An arginine projects from a helix of Spirochaetota chorismate mutase, offering a binder both a positive charge and a long flank to lean against. The starting antibody Fv meets it with a glutamate and a tyrosine.

Target sequence: MELPSTISAIRGAICVQDDVPEQIETAAATLYREILALNALQENEVAFLLITQTSDLKSRNPATGLRKAGYCALTPLFCMQELEIEGMLEKVIRMMVVVHHPMEKTVPVFMHGAEMLRPEFAHPSL

Starting design: VH: QITLKESGPTLVKPTQTLTLTCTFSGFSLDDPYAYVSWIRQPPGKALEWLALIFSDDRKSNNPSLKSRLTVTKDTSKNQVVLTMTNMDPVDTATYYCARWQVSYGEFYWGQGTLVTVSS VL: DIQMTQSPSSLSTSVGDRVTITCRASQGVGFGVAWYQQKPGKAPKLLIYEASWLGSGVASRFSGSGSGTDFTFTISSLQPEDVATYFCQQYFNTVYTFGQGTKLEIK

Predicted complex (target, then binder):
């Protein structure tokens, strides 16, 4: 028996040039806006949002950028610092947007230096 | 290299329908990260956004003109088409197509084509 | 529609001077603002996007700042080739609008 999907999840990532509060805020807000736009989402369709940033980004909580841009007034969100892993892309904010409903297609969003994380460039772990 | 080229009539009579084609090179209209806009600029005046189309065929039209505007795409010809009905002399402008992709910081404009609406 | 009110409408100043142009949005647009340079007979050229991010290949004398409703574009030291009309644009939602433009000239 196949169970219907009740949610969808959309990934995104964006690089920041420097560990500066304003750059983190702008990057987070821009990534979220583009995820909504490219996936035809209104904010009330978002169930919750998970945000991470790499350990070399310490000057600002990325959620502050979303608040300043007028996002997520009612949307639950949670922020985490990523583990420091050798060889990982530096100065990255990553985002998982969870949507209340199934979607036939989703567009993951990778911006401003994070384009190498797009699914078509990923390869199986060996 | 990405290029955009607007083509269509340069002279249109009042009440006629304008059809403009934007032909792309170096870029696929199936790219989910980019979208195409039409913008116009009357001589000596500000830019006015007309419409946009996403790769999945979603559209947004300038509300003040939306009953007059239709935008479509033909992926096989790598073309986007703007249709604007009931042309009037106030619609005389240079018409631009543009490919915008904020995700990569890419904002490309065609050279524009002047369309004159007169008897 | 979100209106973008740009000021001043024209500006005349000297080579080497600091130039400041402002845009005010009629409602909050987050960081979704771009600044363009347009020379006569040419298409606009992107200078700044996301309010403060420098476009590719754009000189570092150009900068932008702001969020929400109030945005500023700055040329730190005006050069002769900067004579143009400058426009702001919001793209916060899928209904885009442009400012009326600022014509910049050299005395």
């Amino acid at each position: 028996m196949e169970l219907p999907s009740t949610i969808s999840a959309i990934r995104g990532a964006i690089c920041v040039q420097d560990d500066v509060p304003e750059q983190i805020e702008t990057a987070a807000a821009t990534l979220y806006r583009e995820i909504l736009a490219l996936n035809a989402l209104q904010e009330n369709e978002v169930a919750f949002l998970l945000i991470t940033q790499t350990s070399d980004l310490k000057s600002r909580n990325p959620a502050t950028g979303l608040r300043k841009a007028g996002y997520c007034a009612l949307t639950p969100l949670f922020c985490m610092q990523e583990l420091e892993i050798e060889g990982m892309l530096e100065k990255v904010i990553r985002m998982m947007v969870v949507v209340h409903h199934p979607m036939e297609k989703t567009v993951p969003v990778f911006m401003h230096g994070a384009e190498m994380l797009r699914p078509e460039f990923a390869h199986p772990s060996l | 290299q990405i290029t955009l080229k607007e083509s269509g009539p340069t002279l249109v009579k009042p009440t006629q329908t304008l059809t403009l084609t934007c032909t792309f090179s170096g870029f696929s209209l199936d790219d989910p990260y980019a979208y195409v806009s039409w913008i116009r600029q009357p001589p000596g005046k500000a830019l006015e956004w007309l419409a946009l189309i996403f790769s999945d065929d979603r559209k947004s039209n300038n509300p003040s003109l939306k009953s007059r505007l239709t935008v479509t795409k033909d992926t096989s010809k790598n073309q986007v088409v703007l249709t604007m009905t009931n042309m009037d002399p106030v619609d005389t402008a240079t018409y631009y197509c543009a490919r915008w992709q904020v995700s990569y910081g890419e904002f490309y404009w065609g050279q524009g084509t002047l369309v004159t609406v007169s008897s | 529609d979100i209106q973008m009110t740009q000021s001043p409408s024209s500006l005349s100043t000297s080579v080497g001077d600091r130039v400041t142009i402002t845009c005010r949005a009629s409602q909050g647009v987050g960081f979704g603002v771009a600044w363009y340079q347009q020379k006569p007979g040419k298409a606009p050229k992107l200078l700044i996007y996301e309010a403060s991010w420098l476009g590719s290949g754009v000189a570092s004398r150009f900068s932008g700042s702001g969020s929400g409703t109030d945005f500023t574009f700055t040329i730190s030291s005006l050069q002769p080739e900067d004579v143009a009309t400058y426009f702001c644009q919001q793209y916060f939602n899928t209904v885009y609008t442009f400012g009326q433009g600022t014509k910049l000239e050299i005395k």

All structures and outcomes here are computed predictions, and none has been tested experimentally. Numbering runs sequentially along each chain. Binder residues are marked VH or VL; unmarked ones, such as that arginine, Arg33, belong to the target. Each candidate is compared with its parent, the best design so far.

## Candidate 1

Q: VH Pro32 rests on Val107, VH Phe54 grazes Ala37, and VL Tyr91 lies against Arg33. Are threonine, isoleucine and phenylalanine in their respective places expected to increase affinity?

A: No; a large decrease is expected, and the parent stays. With no reliable bound structure, the loss cannot be traced to one swap.

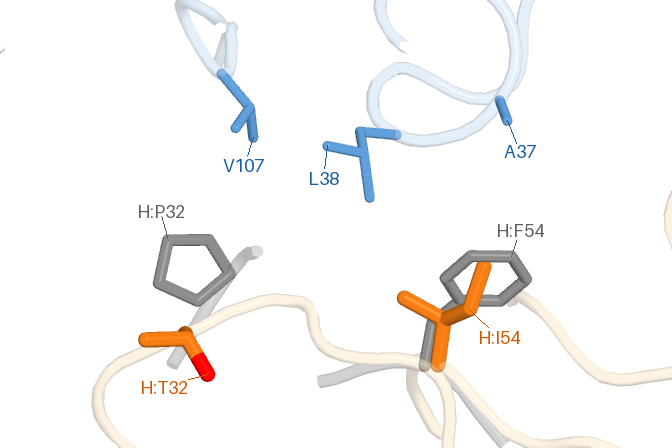
VH Thr32 and VH Ile54 (orange) are overlaid on the parent's pose, with the old side chains gray and target Ala37, Leu38 and Val107 blue. Here and below, any dashes link polar atoms that lie close in one sampled model; the discussion ignores those that don't recur across predictions.

## Candidate 2

Q: VH Tyr33 touches Leu38, Val107 and Arg118 and hydrogen-bonds to Pro108's backbone. VH Arg58 bonds to Ala37's backbone and touches Ala40. Should arginine in place of VH Tyr33, with glycine in place of VH Arg58, be considered a gain-of-binding variant?

A: No, it loses much of its predicted binding. Its placement is uncertain, but removing side chains that grip the target's backbone is a plausible cause.

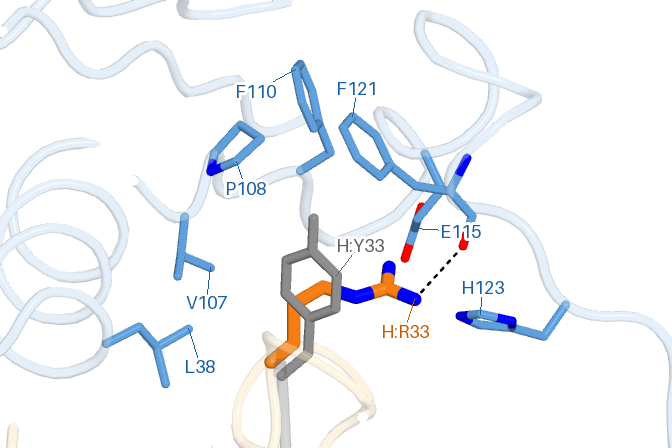
Arginine replaces VH Tyr33, shown with target Leu38, Val107 and Pro108.

## Candidate 3

Q: Does tryptophan in place of VH Pro32, which touches Val107, make a weaker binder?

A: Yes, a far weaker one is predicted, with no dependable pose. Tryptophan may be too bulky, or the loop may need proline's rigidity.

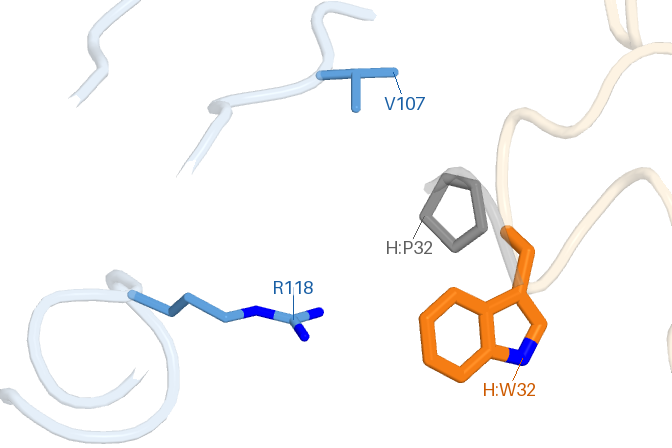
Tryptophan replaces VH Pro32 near target Val107 and Arg118.

## Candidate 4

Q: VH Ser103 touches Met111 and shares a backbone hydrogen bond with His112, while VL Gly30 brushes Ala69. How would binding shift with asparagine in place of the serine and lysine in place of the glycine?

A: It is predicted to weaken sharply. The new contacts are unresolved, though either larger side chain could crowd its loop.

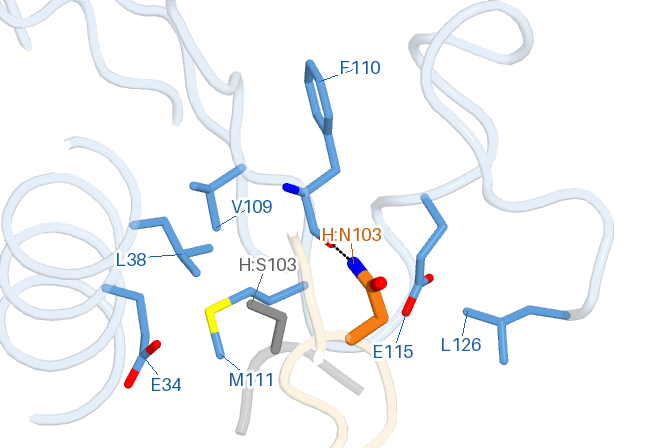
Asparagine replaces VH Ser103 near target Met111 and Glu115.

## Candidate 5

Q: VH Arg58 holds Ala37's backbone, and VL Tyr91 flanks Arg33. Are tyrosine and aspartate in their respective places expected to increase affinity?

A: No; a steep decrease is expected, and no clear pose emerges. Any attraction between aspartate and Arg33 apparently fails to repay what the pair gives up.

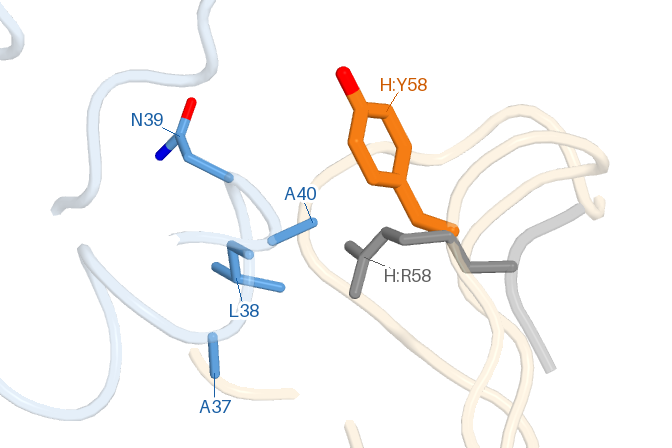
Tyrosine replaces VH Arg58 near target Ala37 and Ala40.

## Candidate 6

Q: VH Trp100 makes no lasting target contact. Should tyrosine in its place be considered a gain-of-binding swap?

A: Yes, it gains predicted binding, and this candidate becomes the parent. The tyrosine also lacks a consistent partner, so contacts do not explain the gain.

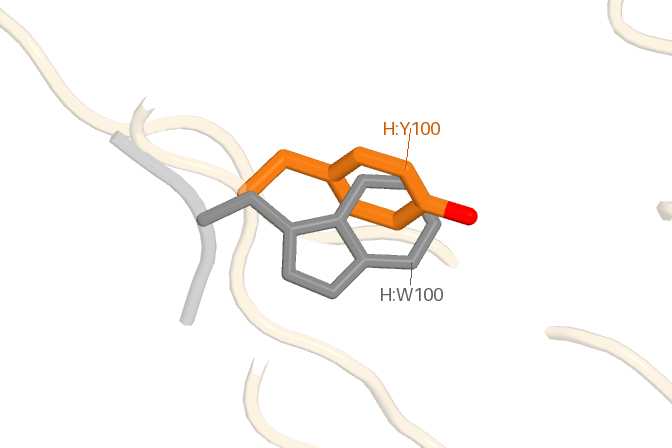
Tyrosine replaces VH Trp100, with no target residue close enough to draw.

## Candidate 7

Q: VH Tyr35 touches Leu38, and framework residue VL Tyr49 lies against His112 and hydrogen-bonds to it. Do asparagine in place of VH Tyr35 and tryptophan in place of VL Tyr49 make a weaker binder?

A: Yes, much weaker in the model, which cannot place it reliably. Tryptophan lacks tyrosine's hydroxyl and asparagine offers leucine little nonpolar surface; either could matter.

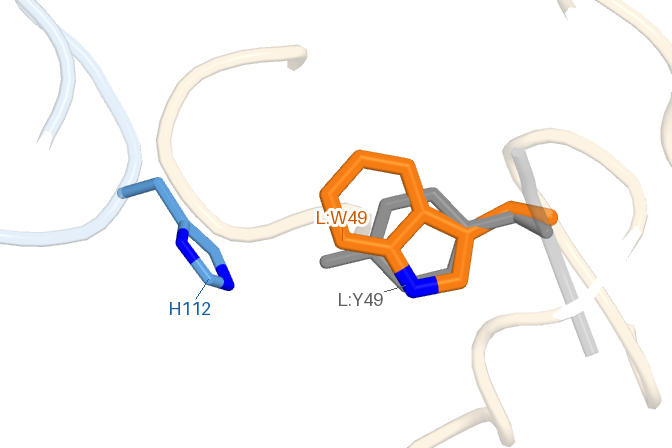
Tryptophan replaces VL Tyr49 beside target His112.

## Candidate 8

Q: How would binding shift with alanine in place of VL Gly30, which skims Ala69, and aspartate in place of VL Tyr49, which holds His112?

A: Predicted binding falls heavily, leaving the pose uncertain. Both positions have now featured in repeated losses, but never alone, so a need for glycine or tyrosine remains an inference.

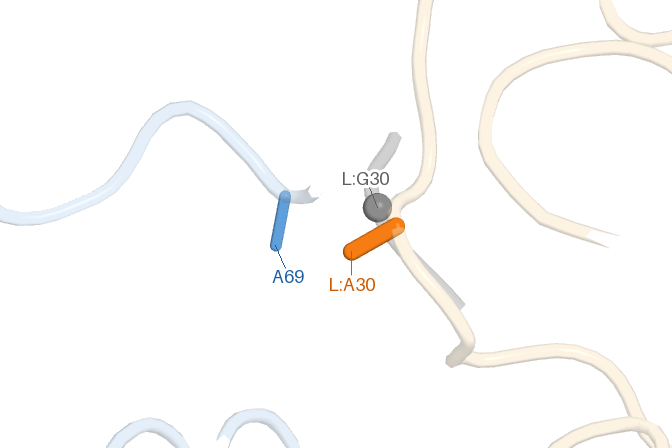
Alanine replaces VL Gly30 beside target Ala69.

## Candidate 9

Q: VH Tyr33 bonds to Pro108's backbone, VH Tyr104 touches Glu115, and VL Trp53 covers Thr26, Ala27, Thr30 and His112. Are phenylalanine, glutamine and valine in their respective places expected to increase affinity?

A: No; a large decrease is expected, without a trustworthy structure. Phenylalanine has no hydroxyl to donate and valine cannot span tryptophan's footprint, but the three effects are inseparable.

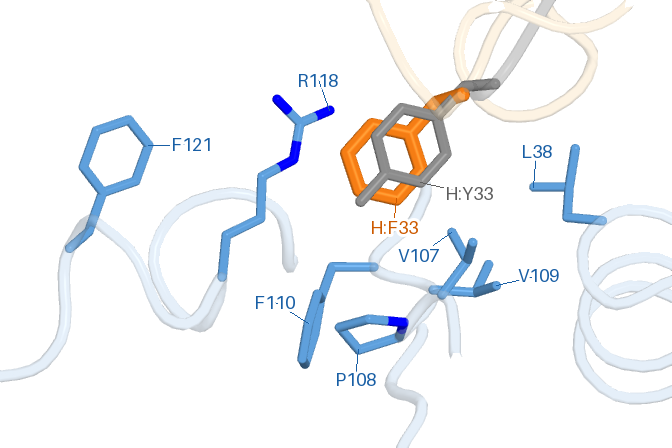
Phenylalanine replaces VH Tyr33 near target Leu38, Val107 and Pro108.

## Candidate 10

Q: VH Ala34 has no regular contact with the target. Should valine in its place be considered a gain-of-binding swap?

A: No, predicted binding is about the same, and the parent stays. Valine finds no steady partner either, so its extra bulk seems merely tolerated.

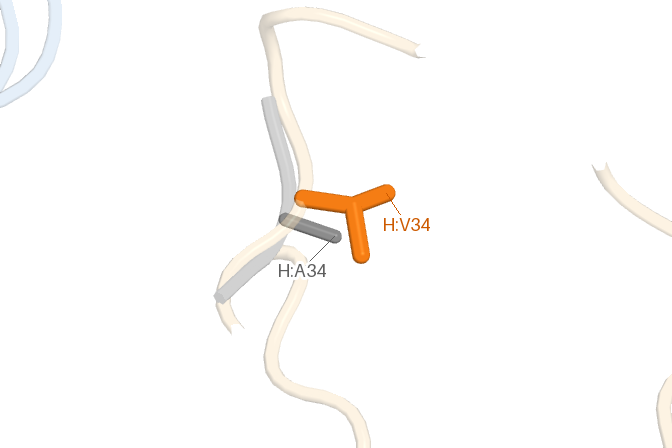
Valine replaces VH Ala34, with no target residue within drawing range.

## Candidate 11

Q: VH Phe27 has no persistent target contact, while VH Tyr35 touches Leu38. Do serine and arginine in their respective places make a weaker binder?

A: Not weaker; it is predicted to be stronger, in fact, and becomes the parent. VH Arg35 forms a salt bridge with Glu34, which plausibly outweighs its closeness to the like-charged Arg33. VH Tyr33 gains a hydrogen bond to Phe110's backbone, while VL Tyr49 stops leaning on His112. The serine makes no steady contact but could help indirectly.

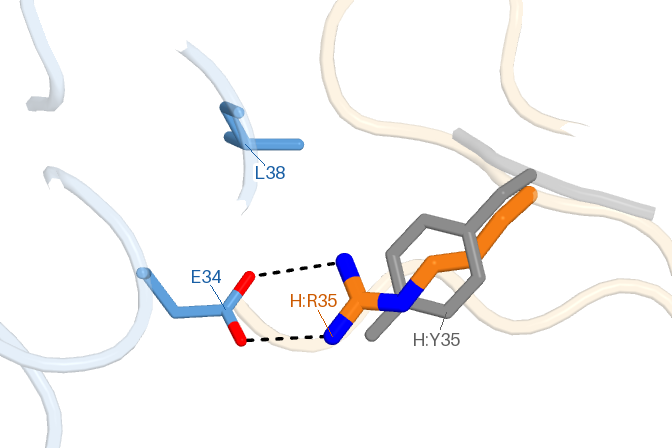
Arginine replaces VH Tyr35 near target Glu34 and Leu38.

## Candidate 12

Q: VL Glu50 touches and hydrogen-bonds to Thr30 and forms a salt bridge with Arg33. How would binding shift with aspartate in its place?

A: It is expected to weaken. The salt bridge and packing survive, but the Thr30 hydrogen bond disappears, as does VH Tyr33's bond to Phe110. VH Arg35 no longer sits close to Arg33, which apparently does not compensate. Aspartate is one methylene shorter, so reach probably matters alongside charge.

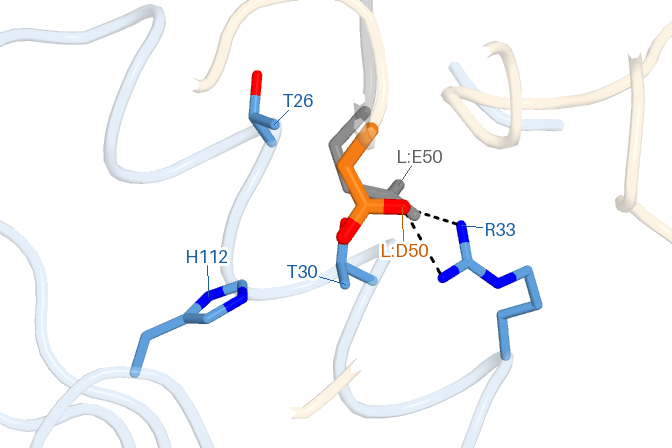
Aspartate replaces VL Glu50 near target Thr30 and Arg33.

## Candidate 13

Q: VL Phe92 lies against Tyr71. Is glycine in its place expected to increase affinity?

A: No; essentially no change is expected, and the parent stays. Glycine leaves Tyr71 and only brushes Arg33, suggesting that the ring contact contributes little.

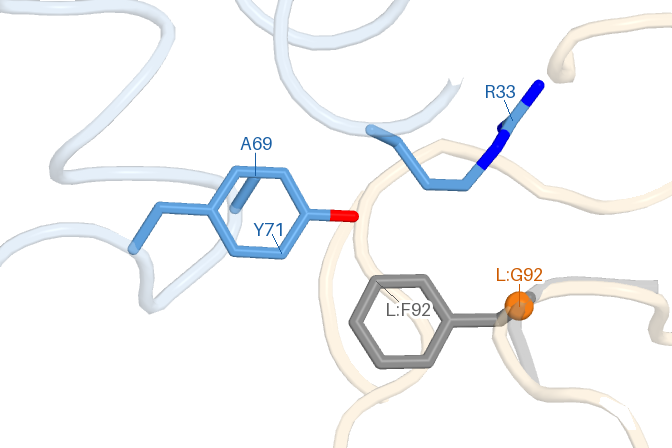
Glycine replaces VL Phe92, shown with target Arg33, Ala69 and Tyr71.

## Candidate 14

Q: VH Ala34 lacks a steady partner, VH Tyr104 touches Glu115, and VL Phe92 touches Tyr71. Should valine, aspartate and arginine in their respective places be considered a gain-of-binding variant?

A: Yes, it gains predicted binding, and all three swaps carry forward. VL Arg92 still lies against Tyr71 and adds a hydrogen bond to Ala69's backbone, as suits a long side chain with a polar tip. VH Asp104 bonds through its backbone to His112, and VH Val34 has no steady contact.

Elsewhere, VH Asp31 gains a salt bridge with Arg118, VH Tyr100 hydrogen-bonds to Arg33 and Glu34, and VH Arg35 is no longer close to Arg33. VH Tyr33 loses Val107, and VH Ser103 loses Met111. The richer polar network may explain the gain, though no single swap can claim it.

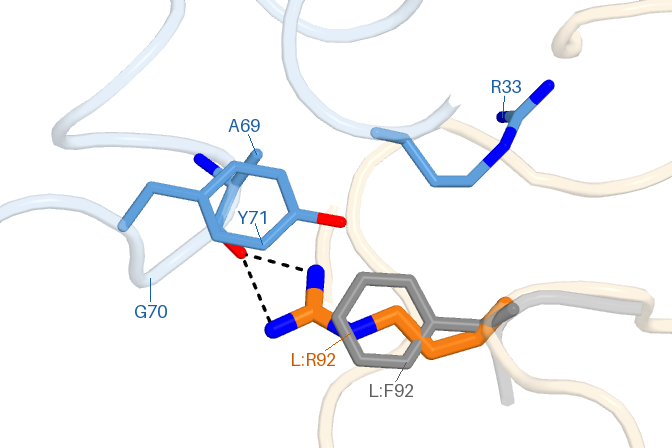
Arginine replaces VL Phe92 near target Ala69, Gly70 and Tyr71.

## Candidate 15

Q: VH Tyr33 bonds to the backbones of Pro108 and Phe110, VH Arg58 to those of Ala37 and Leu38, and VL Tyr91 flanks Arg33. Do valine, isoleucine and glutamine in their respective places make a weaker binder?

A: Yes, far weaker by prediction. Valine keeps only a contact with Leu38 and isoleucine only one with Ala40, while VH Tyr100 releases Arg33 and Glu34. Nonpolar side chains cannot replace the lost hydrogen bonds, and new contacts, including one from the glutamine's backbone to Arg33, seem insufficient.

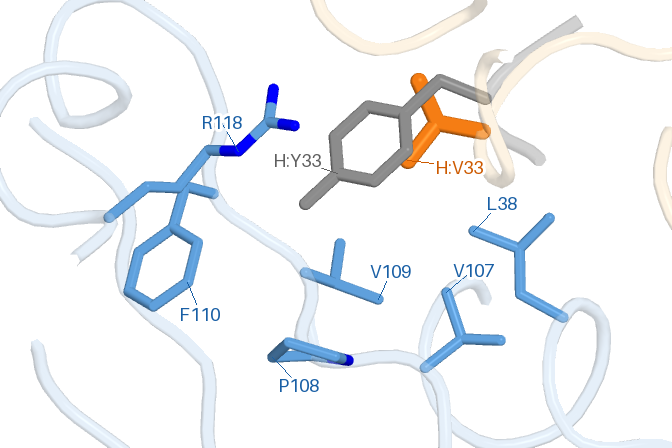
Valine replaces VH Tyr33, shown with target Leu38, Pro108 and Phe110.

## Candidate 16

Q: VH Val102 nestles among Glu34, Leu38 and Met111, and VL Phe31 spans Glu25, Thr26, Ala29, Lys68 and Ala69. How would binding shift with methionine and leucine in their respective places?

A: It is predicted to weaken greatly. Methionine retains only Glu34 and leucine only Thr26, while the VH Asp31 salt bridge and VH Tyr100 hydrogen bonds vanish. Both swaps preserve hydrophobicity, so shape probably matters at one or both positions.

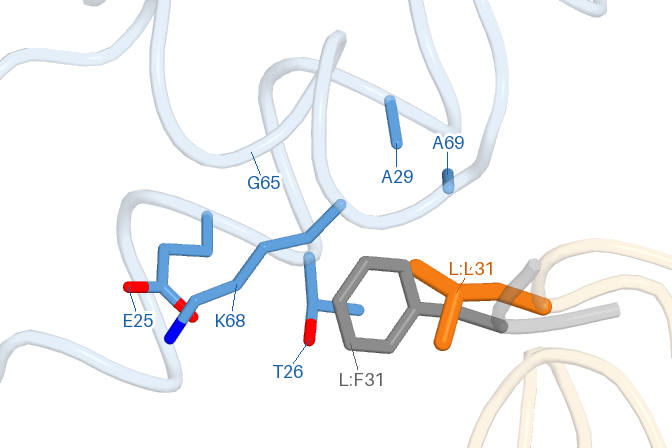
Leucine replaces VL Phe31, shown with target Thr26, Ala29 and Ala69.

## What the target wants

Candidate 14 is the best overall, with far better predicted binding than the start. It carries VH Ser27, VH Val34, VH Arg35, VH Tyr100, VH Asp104 and VL Arg92.

Final design: VH: QITLKESGPTLVKPTQTLTLTCTFSGSSLDDPYVRVSWIRQPPGKALEWLALIFSDDRKSNNPSLKSRLTVTKDTSKNQVVLTMTNMDPVDTATYYCARYQVSDGEFYWGQGTLVTVSS VL: DIQMTQSPSSLSTSVGDRVTITCRASQGVGFGVAWYQQKPGKAPKLLIYEASWLGSGVASRFSGSGSGTDFTFTISSLQPEDVATYFCQQYRNTVYTFGQGTKLEIK

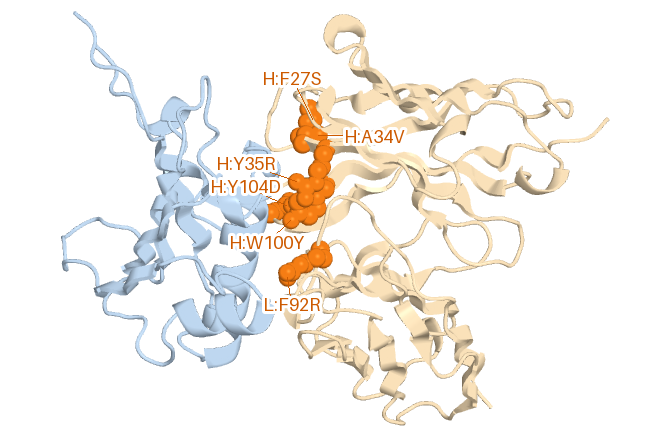
The final complex shows the target in pale blue, the binder in pale orange, and side chains that differ from the start as orange spheres.

The predictions favor polar partners with enough reach for the helix bearing Thr30, Arg33 and Glu34: VL Glu50, VH Arg35 and VH Tyr100. They also favor hydrogen-bond donors for exposed target backbone, supplied by VH Tyr33, VH Arg58 and VL Arg92, and an acid, VH Asp31, facing Arg118. Around these, the favored design lays the rings of VL Phe31, VL Tyr49, VL Trp53 and VL Tyr91 against the target and keeps VH Pro32, VH Val102 and VH Ser103 compact.

Single swaps argue against shortening VL Glu50 or putting a bulky ring in place of VH Pro32. Combined swaps suggest, less directly, that a design should avoid stripping the donors, shrinking those aromatic contacts or enlarging the compact residues. Rings at VL position 92 and VH position 104 appear dispensable.